The target is the UPF0235 protein DD706_18810 from Nitrospirota.

Target sequence: MELARCVIERLEGIEIRIFIQPRASKTEMVGLHGEALKIRIASPPVDGQANAELCRYLARHVGVPQQCVQLISGFSSRQKRVFITGKTLAEIGAVLSKSPSLKNPEHPRGK

Starting minibinder sequence: MSEEDEILDNLTPEEELIYAEYIRAGIRLSALYQKKNRSAATRRRIRRIRREMDRLFQELIRLKRQ

The predicted pose of the binder on its target:
Amino acid sequence: MELARCVIERLEGIEIRIFIQPRASKTEMVGLHGEALKIRIASPPVDGQANAELCRYLARHVGVPQQCVQLISGFSSRQKRVFITGKTLAEIGAVLSKSPSLKNPEHPRGK
Amino acid sequence: MSEEDEILDNLTPEEELIYAEYIRAGIRLSALYQKKNRSAATRRRIRRIRREMDRLFQELIRLKRQ
């Protein structure tokens, strides 16, 4: 899995390219969409709620305070950039590699 | 592709320093939004930090145009 395509190392932390799919039944990482991490978002179609849910989800998954997750671009777009402080590239990569939908995209497991 | 993506994809070292300041200001702003009660002083700090972040991002845009 080429998770490095969606991650950019910066001076203050790690930036992640995100593609969201709103109006989902639950929030979950579902793989790559081009050079972005695709995340389904459990959010009603109300301004700003998808952005808040995305940041909350990432903070919880990565293990940082919510203030350490910042939406940088794509506030009204499905293509977004999120900045994360407080974790290294290796730590974030380990968290992303634990997602079941990202472990084996070429041989998906039957339910 | 968004205008923000074009600005952020190819940062020079000078621009990286400005972006780092933008990120630090965003962390301070997020911490203020976490407060349960927002006094007039807190709301004034929020407005000041938002103006600072706008100024920093406009500086990134200006540098890209040079």

Every structure and binding outcome we discuss is computed, and none has been measured.

## Step 1: E16M

As a variant of the starting design, E16M is a weaker predicted binder. Glu16, in the binder's second helix, forms a salt bridge with target Arg10. Methionine has no charge to offer that arginine, which may be why the variant finds no reliable binding position.

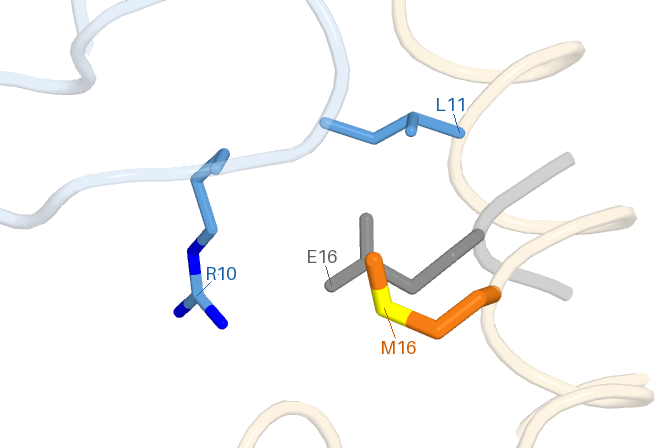
E16M near target Arg10 and Leu11, with the old side chain in gray, the new one in orange and target residues in blue. Throughout, dashed lines are the polar contacts of just the one model drawn; some don't hold up in repeat predictions, and the text doesn't count them.

## Step 2: L8F

Next comes L8F, probably a worse binder. In our first helix, Leu8 rests against target Arg81 and hydrogen-bonds through its backbone to target Arg10. With phenylalanine the placement becomes uncertain, perhaps because a rigid ring fits poorly between those arginines.

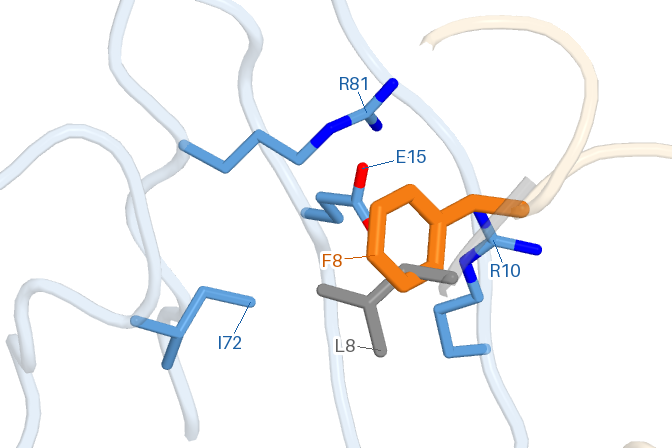
L8F with target Arg10, Glu15, Ile72 and Arg81.

## Step 3: L11P

The model suggests that L11P lowers affinity. The binder's Leu11, in a loop, only grazes target Arg10, so its contacts hardly explain why the variant has no dependable pose. Proline restricts the backbone and might distort the link between our first two helices.

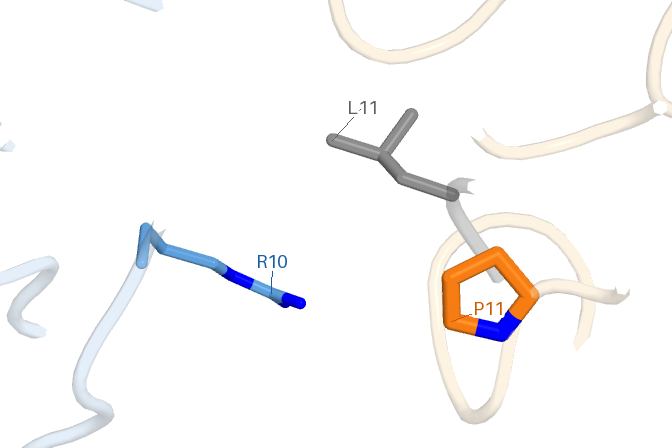
L11P beside target Arg10.

## Step 4: A31R

Looking at A31R, the predicted verdict is favorable, and we carry it into the working design. Ala31, in the second helix, brushes target Gln67; the arginine merely brushes Gln70.

The binder as a whole shifts, though. Its Glu16 meets target Leu11, and its Asp5 settles against target Arg17, near the like-charged Glu35. Its Asp9 loses salt bridges to target Arg17 and Arg81. These mixed changes offer no clear explanation for the gain.

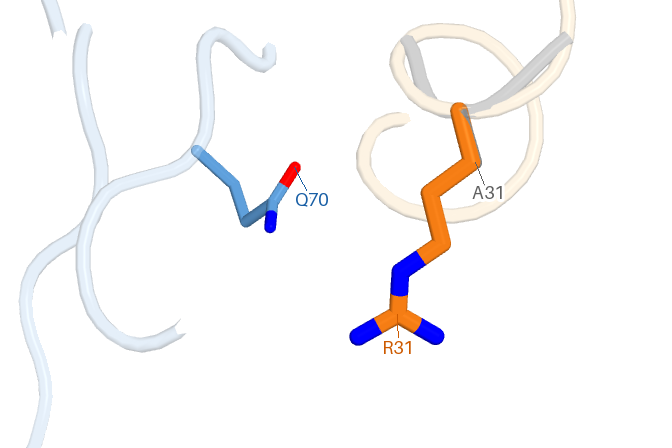
A31R near target Gln70, with the old binder laid onto the new pose.

## Step 5: I23T

Against the target, the I23T form is predicted to perform far worse than the working design. Ile23, in the second helix, nestles against target Arg10, Ile72 and Phe83. Threonine is also branched, but smaller and polar, and no trustworthy pose emerges. This patch likely needs a full hydrophobic side chain.

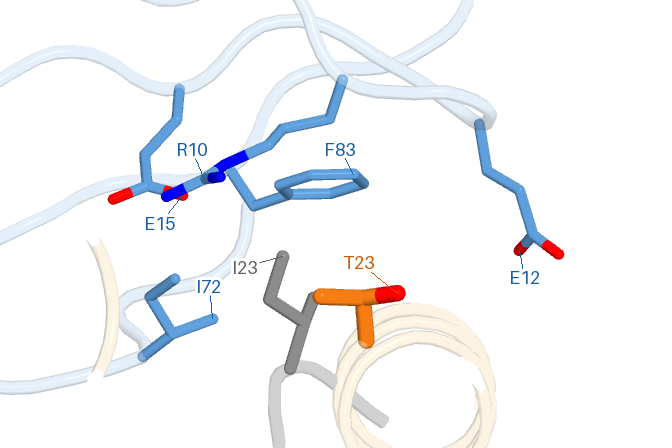
I23T among target Arg10, Glu12, Glu15, Ile72 and Phe83.

## Step 6: I27L

As a variant of the working design, I27L is a much weaker predicted binder. A helical turn further along, Ile27 lies against target Gln70 and Phe83. Leucine meets target Thr85 instead, and the binder moves.

Our Glu4 picks up target Ser73 and Gly74, and our Asp9 regains Arg17, while the Asp5 and Glu16 contacts from step 4 disappear. Since leucine and isoleucine are isomers, we can infer that shape matters here.

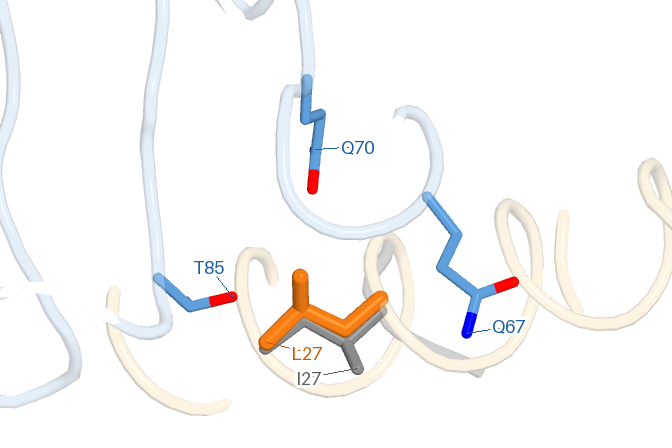
I27L with target Gln67, Gln70 and Thr85, the old binder laid onto the new pose.

## Step 7: L8T

Now take L8T, probably a far better binder, which becomes the working design. Threonine keeps the backbone hydrogen bond to target Arg10 and, where leucine simply leaned on Arg81, hydrogen-bonds to both Arg17 and Arg81. Our Asp9 also recovers its salt bridge with Arg17, and our Tyr19 gains a hydrogen bond to Arg81.

Set beside the phenylalanine result, this suggests that the arginine cluster prefers a small polar partner to hydrophobic bulk.

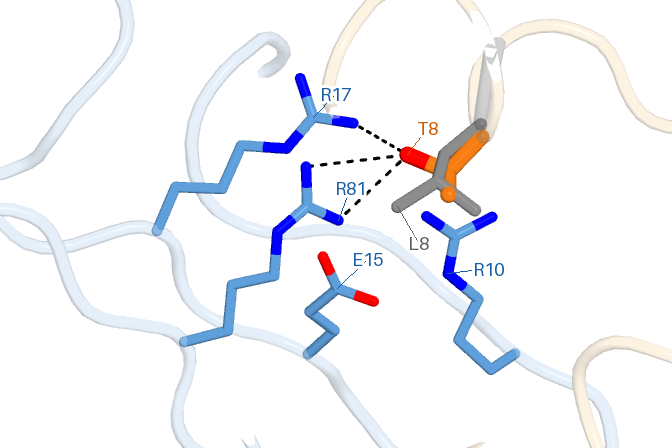
L8T with target Arg10, Glu15, Arg17 and Arg81.

## Step 8: Y19T

The model suggests that Y19T leaves affinity far lower than before. Tyr19, in the second helix, lies across target Arg10 and Glu15 and hydrogen-bonds to Glu15 and Arg81. The variant cannot be placed with confidence. Threonine keeps a hydroxyl, but presumably lacks the ring's reach and packing surface.

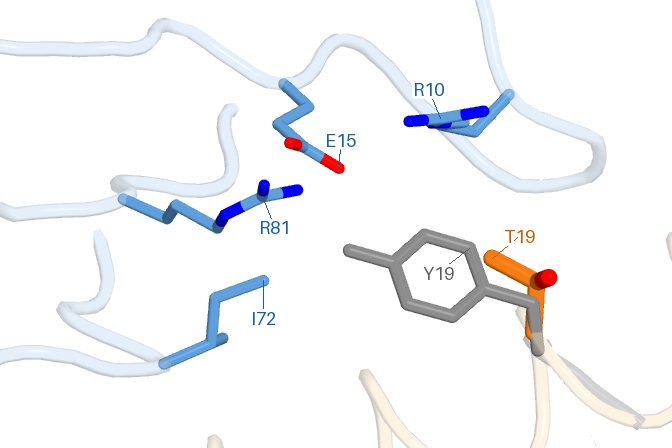
Y19T near target Arg10, Glu15, Ile72 and Arg81, with the variant laid onto the earlier design's pose.

## Step 9: S30W

For S30W, the computed verdict is neutral, so serine stays. Ser30, in the second helix, touches target Phe75 and hydrogen-bonds to Gln70 and the backbone of Leu71. Tryptophan gives up those bonds and spreads over the same residues, plus target Asn51 and Cys55. The extra packing seems only to repay the lost bonds.

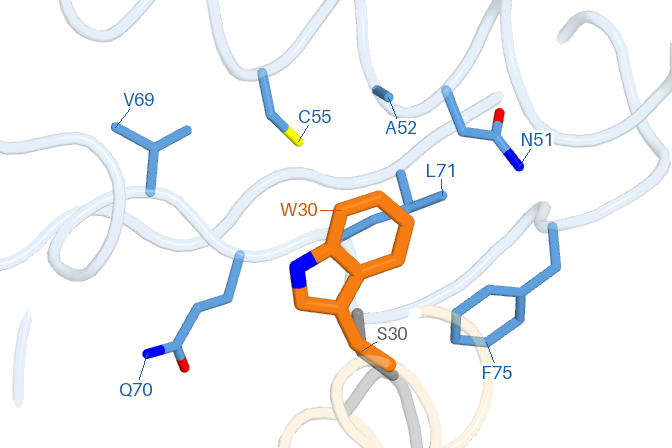
S30W with target Asn51, Cys55, Gln70, Leu71 and Phe75 among the residues drawn.

## Step 10: M53H

Against the target, the M53H form is expected to outperform the working design, and we keep it. Met53, in the third helix, scarcely reaches target Ile72. Histidine hydrogen-bonds to that residue's backbone and rests against Ser73. Our Ile27 also gains contact with Ile72, and our Ser30 with Leu71. A polar ring plausibly suits this strand because it can both pack and satisfy an exposed backbone group.

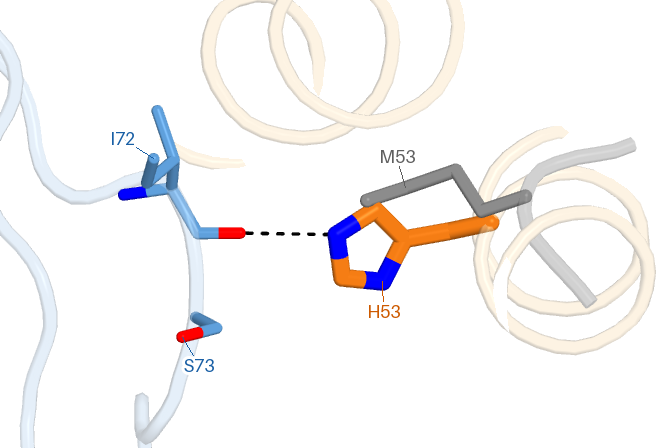
M53H beside target Ile72 and Ser73.

## Step 11: E16I

As a variant of the working design, E16I is an equally effective predicted binder, and is not kept. By now our Glu16 no longer pairs with target Arg10 and only skims Leu11. Isoleucine sits more snugly against that leucine, to no evident benefit. Unlike in step 1, there is no salt bridge to lose, which may explain the tolerance.

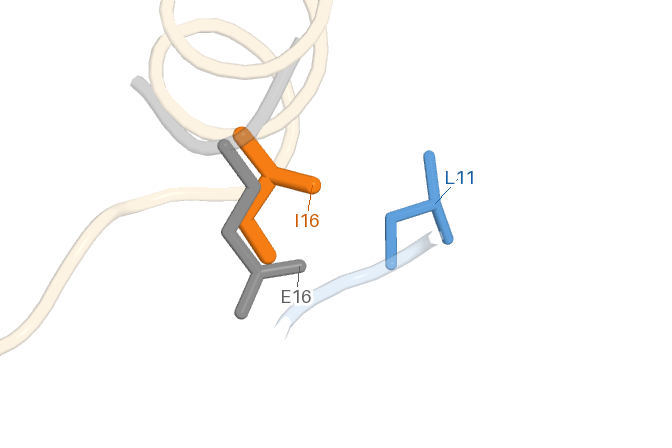
E16I beside target Leu11.

## Step 12: E16S

At the same position, E16S is probably a neutral change, and glutamate remains. Serine, like glutamate, makes only glancing contact with target Leu11, while our Ile27 loses touch with target Ile72. In this pose, position 16 appears to accept acidic, hydrophobic and small polar side chains alike.

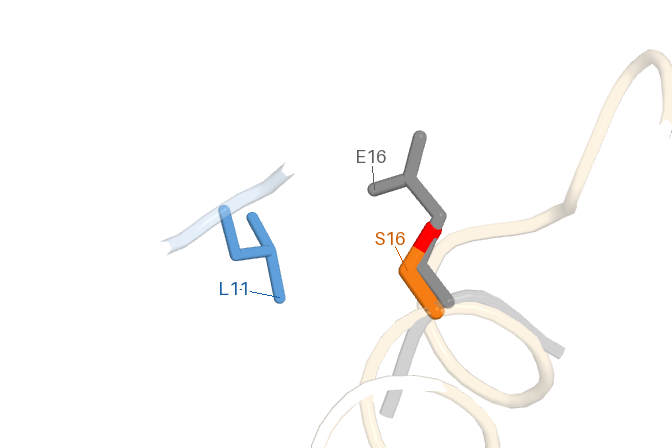
E16S beside target Leu11.

## Step 13: L29G

The model suggests that L29G reduces affinity. Leu29, in the second helix, sits against target Phe75, while glycine makes no lasting contact. Our Ser30 also loses its hydrogen bond to the backbone of target Leu71. Lost hydrophobic contact and a more flexible helix could both contribute.

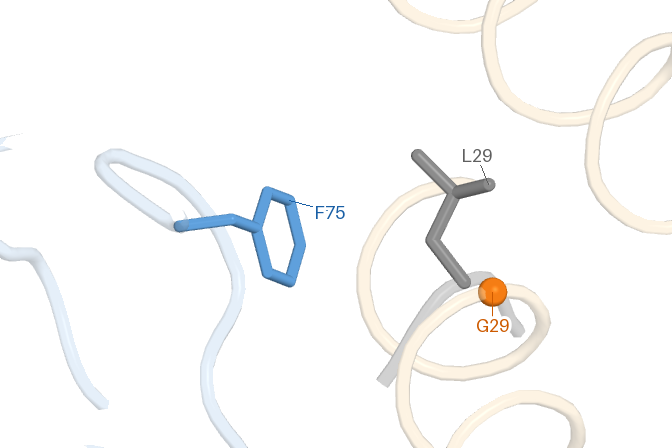
L29G beside target Phe75.

## Step 14: M1Q

Looking at M1Q, the predicted effect on binding is neutral, so we leave it behind. Met1, at the binder's tip, just brushes target Glu35, and glutamine finds no steady partner. There seems to be little here to lose.

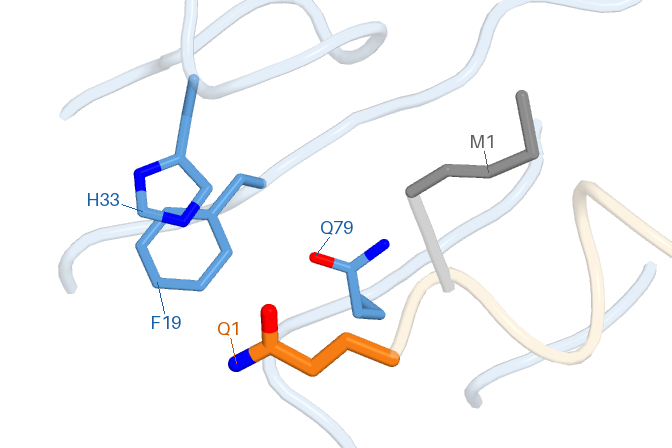
M1Q with target Phe19, His33 and Gln79, the old binder laid onto the new pose.

## Step 15: R31L

Against the target, the R31L form is predicted to perform on a par with the working design, which keeps its arginine. Arg31 lightly touches target Gln67 and Gln70, whereas leucine settles against Gln70. The gain in step 4 therefore seems not to need a positive charge. A side chain larger than alanine may be enough.

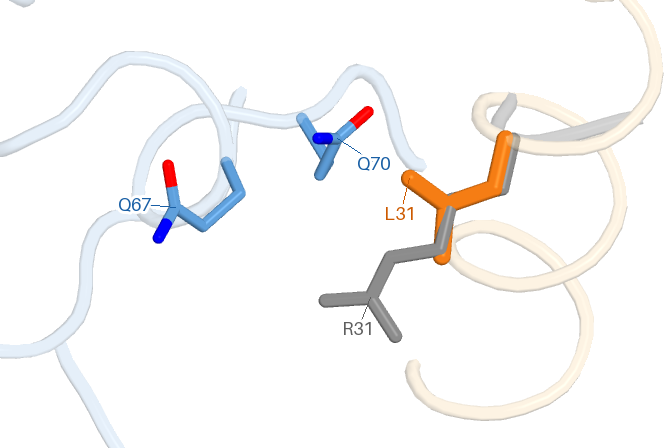
R31L near target Gln67 and Gln70.

## Step 16: L17E

As a variant of the working design, L17E is predicted to bind about equally well, and is not adopted. Leu17, in the second helix, has slight contact with target Leu11, which glutamate does not maintain. Our Ile27 again loses target Ile72, suggesting that neither contact matters much.

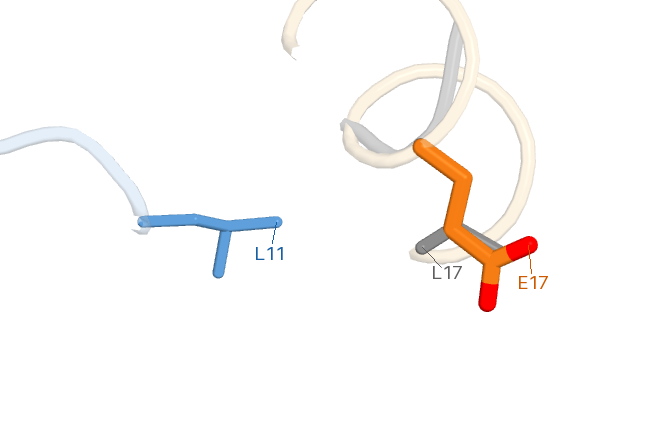
L17E near target Leu11.

## What this target asks of a binder

The best design overall carries A31R, L8T and M53H, and is predicted to bind far better than the starting design, with a confidently modelled interface.

Final sequence: MSEEDEITDNLTPEEELIYAEYIRAGIRLSRLYQKKNRSAATRRRIRRIRREHDRLFQELIRLKRQ

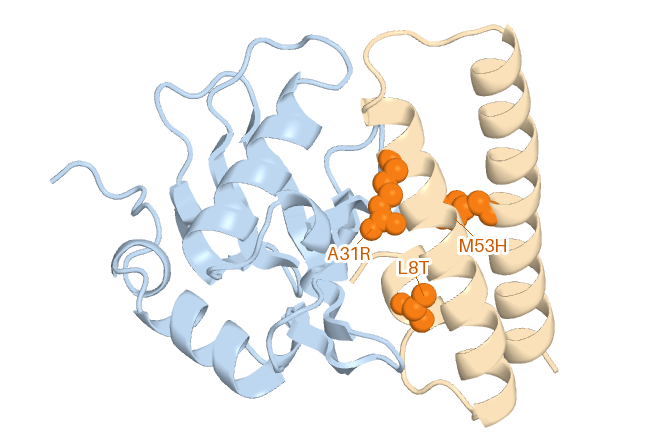
The whole final complex, with the target in pale blue, the binder in pale orange and the side chains that differ from the start as orange spheres.

The predictions favor polar partners for the target's Arg10, Arg17 and Arg81. That means a small hydrogen-bonding threonine at binder position 8 and a long-reaching tyrosine at 19. The binder's Glu4, Asp5 and Asp9 add salt bridges to Arg17 or Arg81, and its Arg24 pairs with target Glu12, though no mutation tests these residues.

Around target Ile72 and Phe83, the predictions favor isoleucine at binder positions 23 and 27, and against target Phe75, leucine at 29. Along the target's strand from Gln70 to Ser73, they favor a hydrogen-bonding histidine at binder position 53 and something larger than alanine at 31. Position 30 can offer either serine's hydrogen bonds or tryptophan's broad surface.

Binder positions 1, 16 and 17 look tolerant in the final pose, although removing the charge at 16 is unfavorable in the starting one, where it pairs with target Arg10. The changes the predictions warn against are a bulky ring at 8, proline at 11, glycine at 29 and, above all, shrinking Tyr19 or Ile23 to threonine or reshaping Ile27 into leucine.